Notes on a three-helix-contact minibinder and a NIPSNAP-domain target

The target was a NIPSNAP domain-containing protein from Pseudomonadota; the sequence shown may be one domain of it. The binder was a 93-residue minibinder. Structures and outcomes alike were computed, not measured: each verdict on binding came from a predicted score for the interface.

Target sequence: MIHQLRIYEIFEHNKAAFHVRFRDHAARIMRTRYGFRIVAMWESRFGEQTEFVYVLEWPDEAAKTAGWAAFMADAEWTEIKRVTHAEHGLMVGQIEDRLLTPVDYSPVAGRSLLALDR
Starting binder sequence: MTLQELQKKVQEIVKRIAANKKDKEANAELVETINQIQKKMHEEEGGKGPLPKKLTEEQAKEAAFNLISYQRKNGEITKEEAEELREALGVPQ

Predicted starting complex, target first:
């Protein structure tokens, strides 16, 4: 099991539209079509930059690579990006992407033992 | 040309695209310059494995977007310059 940290540069002037797009489209398509497991999502400020931060969980790197390739080729997602870019301009700037190995004392690594049957 | 010179050339080509997004010569130069950068990086990494495949115009614009973001992160261009150049590429994110 591995985690993937994603940090998007987003912009104050159109972040409301970014959040609508991510919530209603990106996250939906990720979860329902391509099996993405989204662990958590946050908005953050780092210096003058507004960021959208999220963590994904994958069984291994092969699953991660295949899932991302499929999502990025999705025709509905491609069209949504085109339409929202035309309407709102650039909504995502720089993206940081880091592979994480969970440590065994992390709350997310083992999940709660009380939740093993979920 | 050195890798640094090629990367700087990307900025100038994108400025030409900003002035006229239908400039076929500037778009073709972008594709060629990005392909040269990938080839140069391959050589500097030891030249092992297959040569990078040549990119389409859309793929070259995506690569240029990522390069400009990296140049901003490294302090080579300002935030404002990066925003202008990335907007000129018109690549939906």
């Amino acid at each position: 099991m591995i985690h993937q940290l994603r940090i998007y540069e987003i912009f104050e002037h159109n972040k409301a539209a970014f959040h609508v797009r991510f919530r209603d489209h990106a996250a939906r398509i990720m979860r329902t079509r391509y099996g993405f497991r989204i662990v958590a999502m946050w908005e953050s400020r780092f210096g003058e930059q507004t960021e959208f931060v999220y963590v994904l969980e994958w069984p291994d790197e092969a699953a991660k690579t295949a899932g991302w390739a499929a999502f990025m080729a999705d025709a509905e997602w491609t069209e949504i990006k085109r339409v929202t870019h035309a309407e709102h301009g650039l909504m995502v700037g720089q993206i940081e992407d880091r592979l994480l190995t969970p440590v065994d004392y992390s709350p997310v690594a083992g999940r709660s033992l009380l939740a093993l049957d979920r | 040309m050195t890798l640094q010179e090629l990367q700087k050339k990307v900025q100038e080509i994108v400025k030409r695209i900003a002035a006229n997004k239908k400039d076929k010569e500037a778009n073709a130069e972008l594709v060629e310059t990005i392909n040269q950068i990938q080839k140069k990086m391959h050589e500097e990494e030891g030249g092992k494995g297959p040569l990078p495949k040549k990119l389409t115009e859309e793929q070259a614009k995506e690569a240029a977007f990522n390069l400009i973001s990296y140049q901003r992160k490294n302090g080579e261009i300002t935030k404002e310059e990066a925003e202008e150049l990335r907007e000129a590429l018109g690549v939906p994110q």

In the starting model, the binder used helix 3, helix 4 and its C-terminal loop. On helix 3, binder Phe65 packed against target Leu90 and Gly93, Ser69 lay against target Gln94, and Lys73 formed a salt bridge with target Glu96. On helix 4, binder Arg86 paired with target Glu9. In the loop, binder Pro92 sat against Lys81, Arg82 and His85 on a target helix, while Gln93 packed on target Leu90 and Val92 and used its backbone to hydrogen-bond to target Arg21. Each trial below altered the best design so far, called the template.

1. Trial 1 combined two swaps, p.Lys8Ala/p.Arg86Trp. Lys8, on helix 1, had no steady contact with the target; Arg86, on helix 4, held the salt bridge with target Glu9. Binder with p.Lys8Ala/p.Arg86Trp: a stronger predicted hit than the template, so it became the new template. Trp86 now packed on target Leu90, Gly93 and Gln94, and binder Lys79 took up a salt bridge with Glu9, while Ser69 lost its packing on Gln94. The broad aromatic ring probably suited this surface, though the two swaps were never separated.

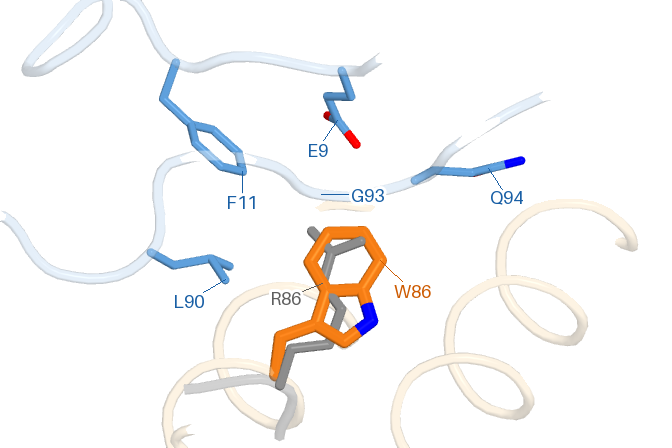
Close-up of p.Arg86Trp with target residues Glu9, Phe11, Leu90, Gly93 and Gln94; the old side chain is gray, the new one orange and the target blue. Dashes in these pictures mark polar contacts in a single prediction; a bond that most other predictions lack is treated as absent in the text.

2. Trial 2 made the swap p.Pro92Val in the C-terminal loop. Pro92 packed on target Lys81, Arg82 and His85. p.Pro92Val was predicted to disfavor complex formation, and the template stayed as it was. Val92 kept Lys81 and His85 but lost Arg82. Ser69 regained packing on target Gln94, and the Gln93 side chain hydrogen-bonded to the backbone of target Gly93, yet these gains did not make up the difference. The lost packing on Arg82 may have been part of the cost.

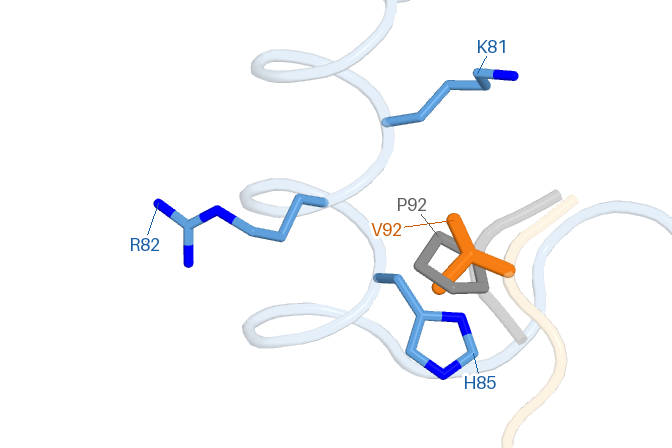
Close-up of p.Pro92Val with target residues Lys81, Arg82 and His85.

3. Trial 3 made the swap p.Lys79Glu on helix 4. Lys79 held the salt bridge with target Glu9. The swap was predicted to weaken binding to the target by a large margin, and the template was kept. The model gave no reliable position for Glu79. The likely reason is charge: an acid replaced a base opposite an acidic target residue, turning attraction into repulsion.

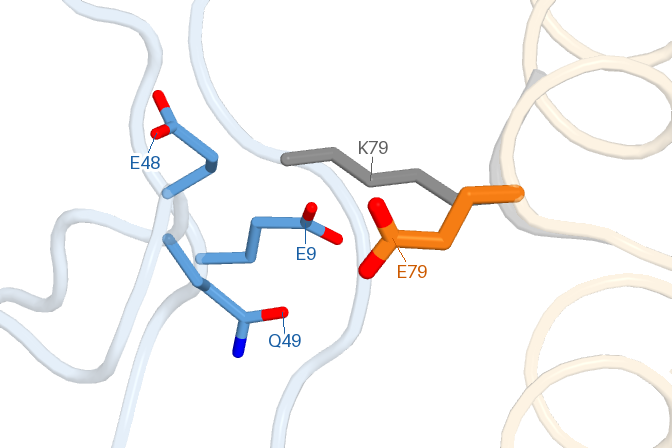
Close-up of p.Lys79Glu, laid onto the earlier design's pose, with target residues Glu9, Glu48 and Gln49.

4. Trial 4 combined p.Ser69Ala/p.Val91Ala. Ser69, on helix 3, made only slight contact with target Gln94, and Val91, in the loop, only slight contact with target His85 and Leu90. Entry for p.Ser69Ala/p.Val91Ala: relative to the template, predicted binding deteriorated sharply, and the pair was dropped. Neither alanine could be placed with confidence. Such light contacts do not explain so large a drop, and the trial could not say which swap mattered more.

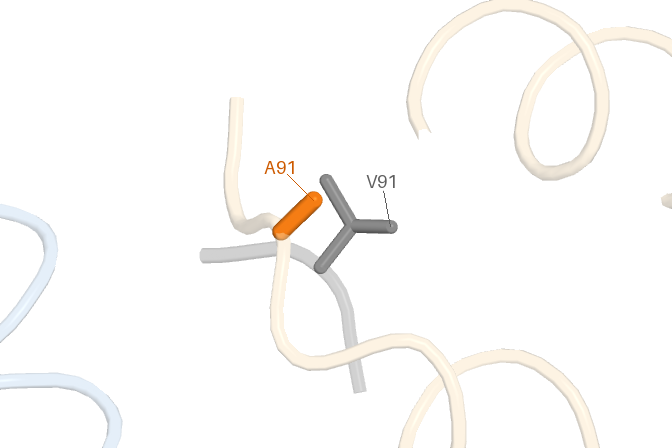
Close-up of p.Val91Ala, with no target residue near enough to be drawn.

5. Trial 5 made the swap p.Ser69Asp. Ser69 again began with its slight touch on target Gln94. Incorporating p.Ser69Asp was expected to reduce affinity greatly, so the template did not change. Asp69 had no trustworthy modelled position. Asp is negatively charged, and with acidic Glu9 in the same part of the target, repulsion is a plausible reason.

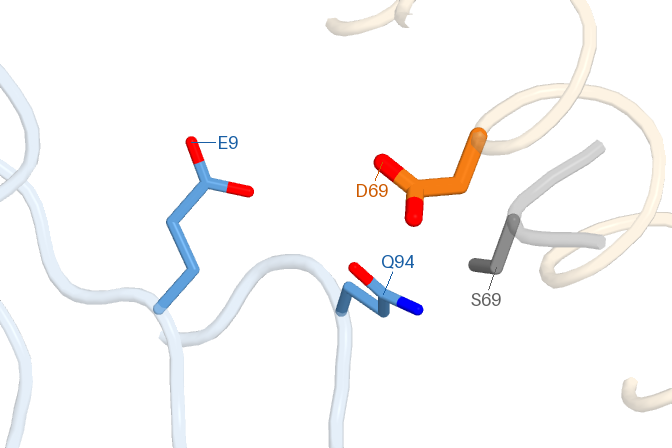
Close-up of p.Ser69Asp with target residues Glu9 and Gln94.

6. Trial 6 combined two neighboring loop swaps, p.Val91Phe/p.Pro92Leu. Val91 brushed target His85 and Leu90; Pro92 packed on target Lys81, Arg82 and His85. The interaction made by this variant was predicted to lose strength against the template, which was retained. Phe91 found no steady partner, and Leu92 kept Lys81 and His85 but not Arg82. Ser69 packed on target Gln94, Glu87 hydrogen-bonded to target His85, and Gln93 reached target Ile95. In exchange, Phe65 and Gln93 both lost their packing on target Leu90, and the Gln93 backbone lost its hydrogen bond to target Arg21. Those losses probably outweighed the gains, but the two swaps cannot be told apart.

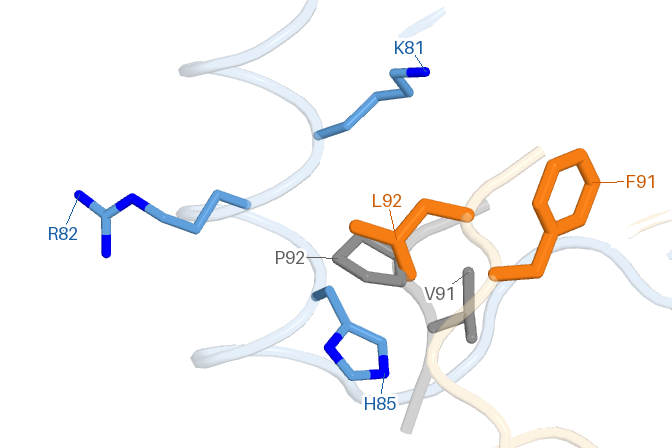
Close-up of p.Val91Phe/p.Pro92Leu with target residues Lys81, Arg82 and His85.

7. Trial 7 combined p.Trp86Leu/p.Glu87Lys on helix 4. Trp86 packed on target Leu90, Gly93 and Gln94, while Glu87 only grazed Leu90. Binder with p.Trp86Leu/p.Glu87Lys: a much weaker predicted hit than the template, and not carried forward. Neither new side chain had a dependable position. Leucine is smaller than tryptophan and not aromatic, so it may have covered less of the target, but Glu87Lys could have shared in the loss.

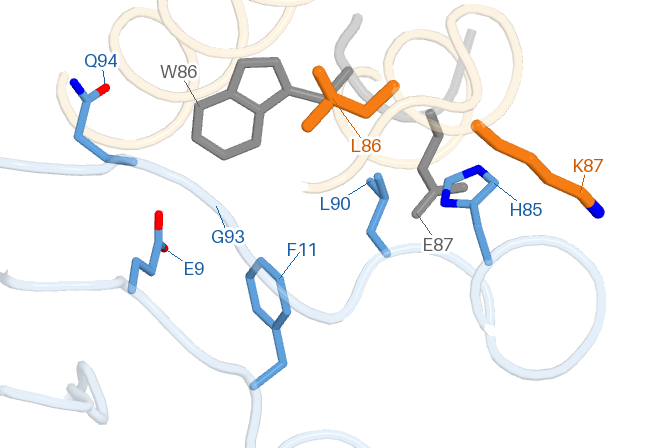
Close-up of p.Trp86Leu/p.Glu87Lys with target residues Glu9, Phe11, His85, Leu90, Gly93 and Gln94.

8. Trial 8 made the swap p.Arg72Leu on helix 3. Arg72 formed a salt bridge with target Glu9 and a hydrogen bond to target Gln49. p.Arg72Leu was predicted to disfavor complex formation strongly, and the template stood. Leu72 was not placed confidently. Leucine has neither charge nor hydrogen-bonding groups in its side chain, so it could replace neither interaction, which likely accounts for the result.

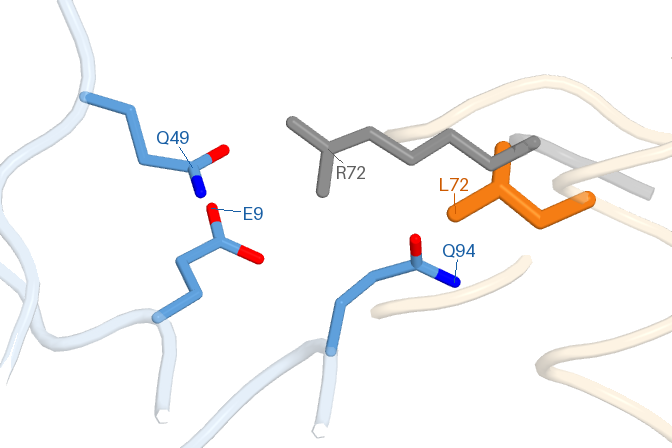
Close-up of p.Arg72Leu with target residues Glu9, Gln49 and Gln94.

9. Trial 9 made the swap p.Glu83Leu on helix 4. Glu83 packed on target Phe11 and also lay close to target Glu9, which carries the same charge. The swap was predicted to strengthen binding to the target, and it was carried into the new template. Leu83 still packed on Phe11. The likely gain was relief from the like charge, with a greasy side chain left against an aromatic one.

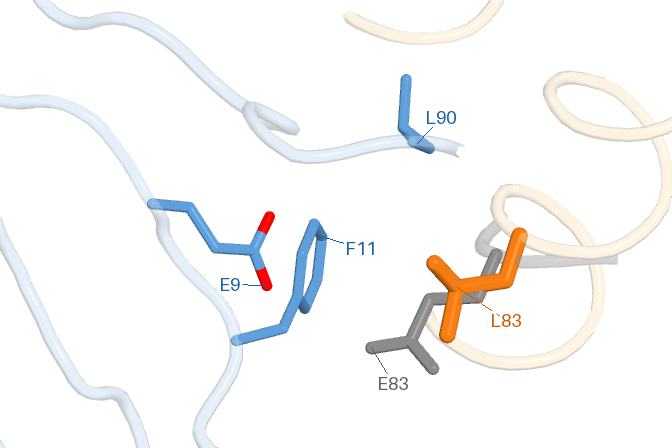
Close-up of p.Glu83Leu with target residues Glu9, Phe11 and Leu90.

10. Trial 10 made the swap p.Phe65Tyr on helix 3. Phe65 packed on target Leu90. Entry for p.Phe65Tyr: relative to the template, predicted binding deteriorated badly, and Phe65 was kept. The Tyr65 side chain hydrogen-bonded to the backbone of target Val92 and Gly93, but its packing on Leu90 was gone, and Gln93 lost its packing on Val92. The added polar group probably disturbed a greasy contact that was worth more than the new hydrogen bonds.

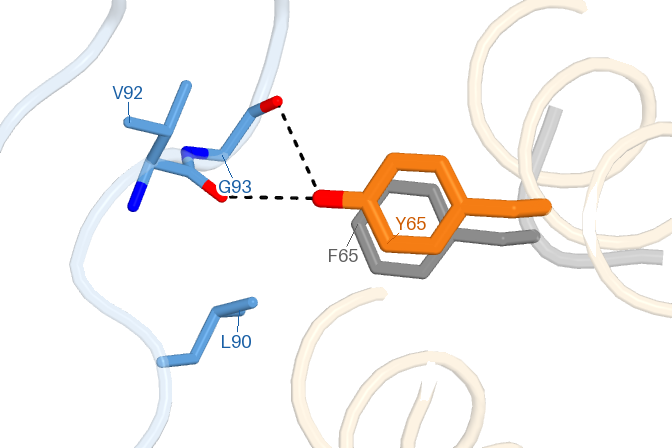
Close-up of p.Phe65Tyr with target residues Leu90, Val92 and Gly93.

11. Trial 11 returned to p.Arg72Leu, this time in the template carrying Leu83. Arg72 still had its salt bridge with target Glu9 and its hydrogen bond to target Gln49. Incorporating p.Arg72Leu was again expected to reduce affinity greatly, and Arg72 stayed. Leu72 again had no confident placement. The same reading applies: an uncharged, nonpolar side chain could not stand in for arginine, and the change at position 83 did not rescue it.

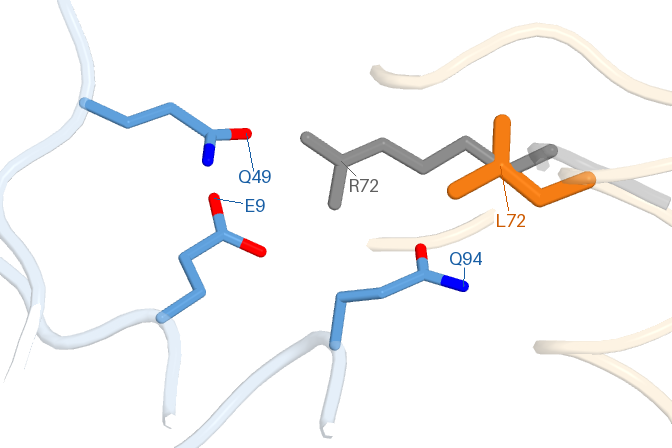
Close-up of p.Arg72Leu, in the Leu83 background, with target residues Glu9, Gln49 and Gln94.

12. Trial 12 made the swap p.Gly90Arg in the loop. Gly90 made only marginal contact with target His85. The interaction made by the p.Gly90Arg variant was predicted to lose a great deal of strength against the template, which went forward unchanged. Arg90 also did little more than graze His85, but the binder's modelled pose shifted, and the Ser69 backbone lost its hydrogen bond to target Gln94. A large side chain where there had been none may have forced the move.

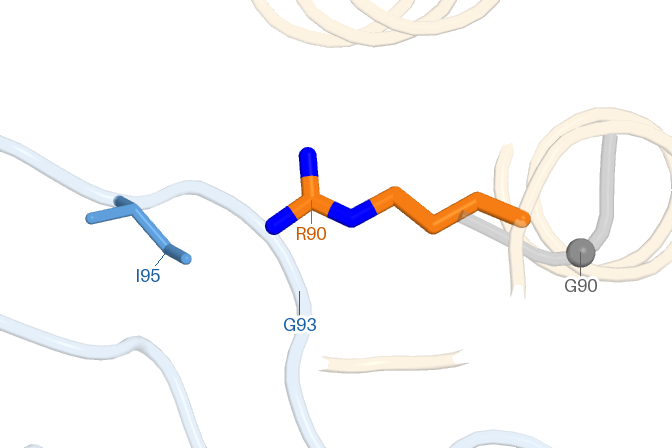
Close-up of p.Gly90Arg, the old binder laid onto the new pose, with target residues Gly93 and Ile95.

13. Trial 13 combined p.Arg72Gln/p.Pro92Glu. Arg72 held target Glu9 and Gln49; Pro92 packed on target Lys81, Arg82 and His85. Binder with p.Arg72Gln/p.Pro92Glu: a far weaker predicted hit than the template, so both original residues remained. Neither new side chain was positioned reliably. Glutamine is polar but uncharged, so losing the charge opposite Glu9 probably contributed. The share due to Pro92Glu stayed unknown.

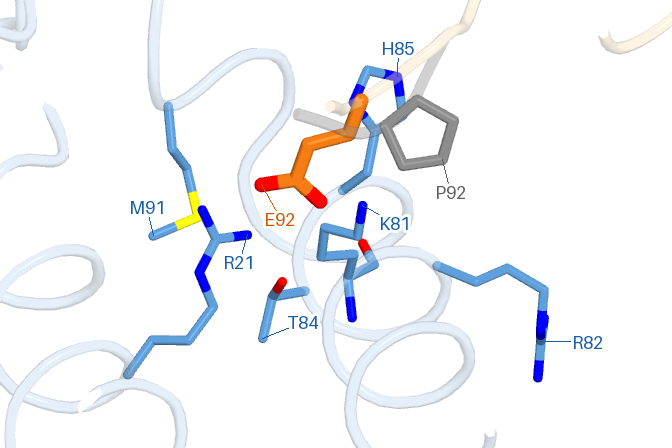
Close-up of p.Pro92Glu, laid onto the earlier design's pose, with target residues Arg21, Lys81, Arg82, Thr84, His85 and Met91.

14. Trial 14 made the swap p.Lys79Gln on helix 4. Lys79 formed the salt bridge with target Glu9. p.Lys79Gln was predicted to disfavor complex formation strongly, and the template was unchanged. Gln79 still hydrogen-bonded to Glu9, but the Ser69 backbone hydrogen bond to target Gln94 disappeared. Keeping a polar contact without the positive charge was apparently not enough.

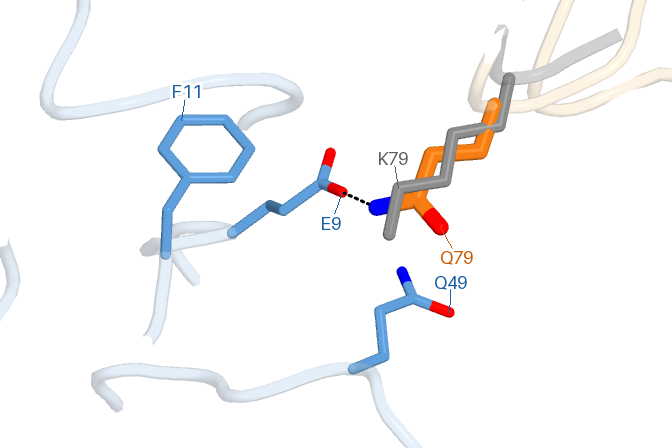
Close-up of p.Lys79Gln with target residues Glu9, Phe11 and Gln49.

15. Trial 15 made the swap p.Lys79Tyr at the same position, where lysine paired with target Glu9. The swap was predicted to weaken binding to the target severely, and Lys79 was retained. Tyr79 could not be placed with confidence. Tyrosine brings an aromatic ring but no positive charge, so the lost pairing with Glu9 is again the likely reason.

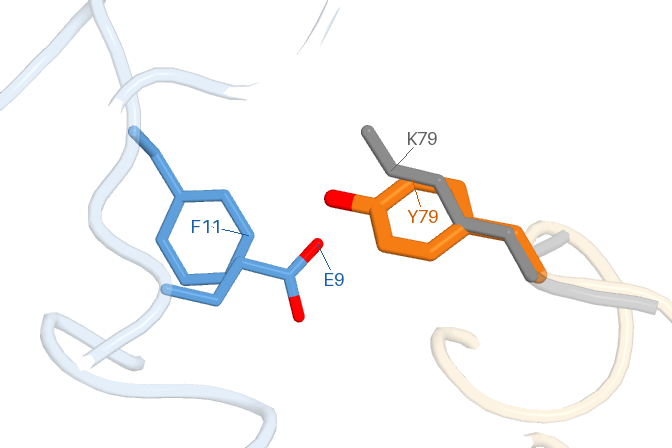
Close-up of p.Lys79Tyr, laid onto the earlier design's pose, with target residues Glu9 and Phe11.

16. Trial 16 combined p.Tyr70Leu/p.Leu83Glu. Tyr70, on helix 3, had no steady target contact; Leu83, on helix 4, packed on target Phe11. Entry for p.Tyr70Leu/p.Leu83Glu: relative to the template, predicted binding deteriorated markedly, and neither swap was kept. Leu70 made only faint contact with target Gln94, and Glu83 was back beside the like charge of target Glu9. That repulsion likely contributed, in keeping with trial 9, but the part played by Tyr70Leu was not isolated.

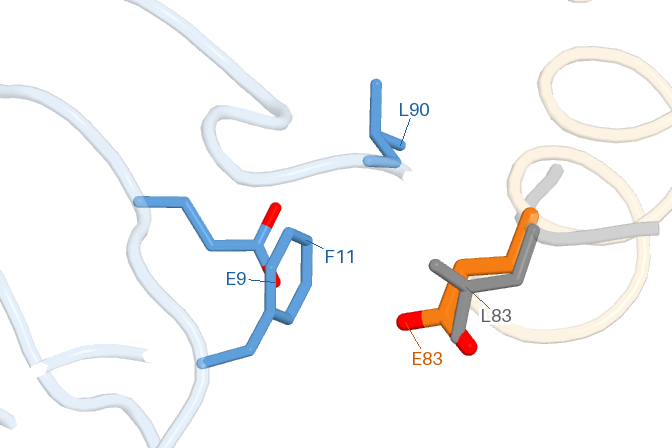
Close-up of p.Leu83Glu with target residues Glu9, Phe11 and Leu90.

17. Trial 17 made the swap p.Gln93Lys at the C-terminal end. Gln93 packed on target Leu90 and Val92, and its backbone hydrogen-bonded to target Arg21. Incorporating p.Gln93Lys was expected to boost affinity, and the swap was carried forward. Lys93 kept all of these contacts and added none, so the contacts do not explain the gain.

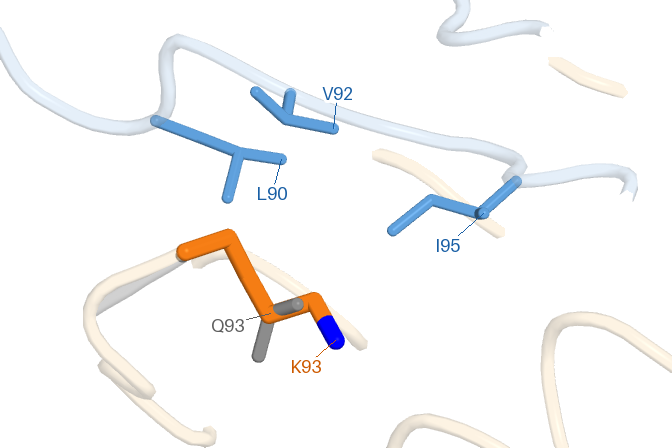
Close-up of p.Gln93Lys with target residues Leu90, Val92 and Ile95.

The best design overall was the one from trial 17. It carried Ala8, Leu83, Trp86 and Lys93, and was predicted to bind far better than the start, with a confidently modelled interface.

Final binder sequence: MTLQELQAKVQEIVKRIAANKKDKEANAELVETINQIQKKMHEEEGGKGPLPKKLTEEQAKEAAFNLISYQRKNGEITKEEALELWEALGVPK

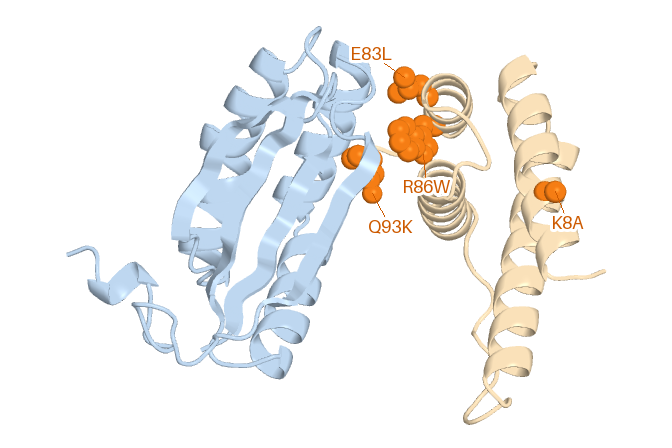
The whole final complex, with the target pale blue, the binder pale orange, and the side chains that differ from the start shown as orange spheres.

What this target wants from a binder, as far as the predictions go, is positive charge facing its acidic residues and greasy or aromatic side chains over Leu90 and Phe11.

Target Glu9 was the center of the charged part. The predictions favor a lysine at binder position 79 and an arginine at 72, both paired with it. Acidic, neutral polar and aromatic replacements for Lys79 all cost a great deal, as did leucine for Arg72 in two templates; Arg72Gln also fared badly, but only alongside a second swap. Lys73, paired with target Glu96, was never tested.

For the greasy part, the predictions favor phenylalanine at 65, where even the small step to tyrosine was costly, and leucine rather than glutamate at 83. Tryptophan at 86 looks favorable, but each trial there included another swap.

In the loop, proline at 92 is the safest choice: valine was worse alone, and leucine and glutamate were worse in combinations. Glycine at 90 should stay small, since arginine there moved the whole pose. Lysine at 93 was favored for reasons the contacts do not show. At 69, serine is preferred over aspartate, while the evidence on alanine there, and on any change to Val91, remains tangled with other swaps.

The things to avoid are negative charge near Glu9, loss of the positive charges that face it, and trading a well-packed greasy contact for a new hydrogen bond.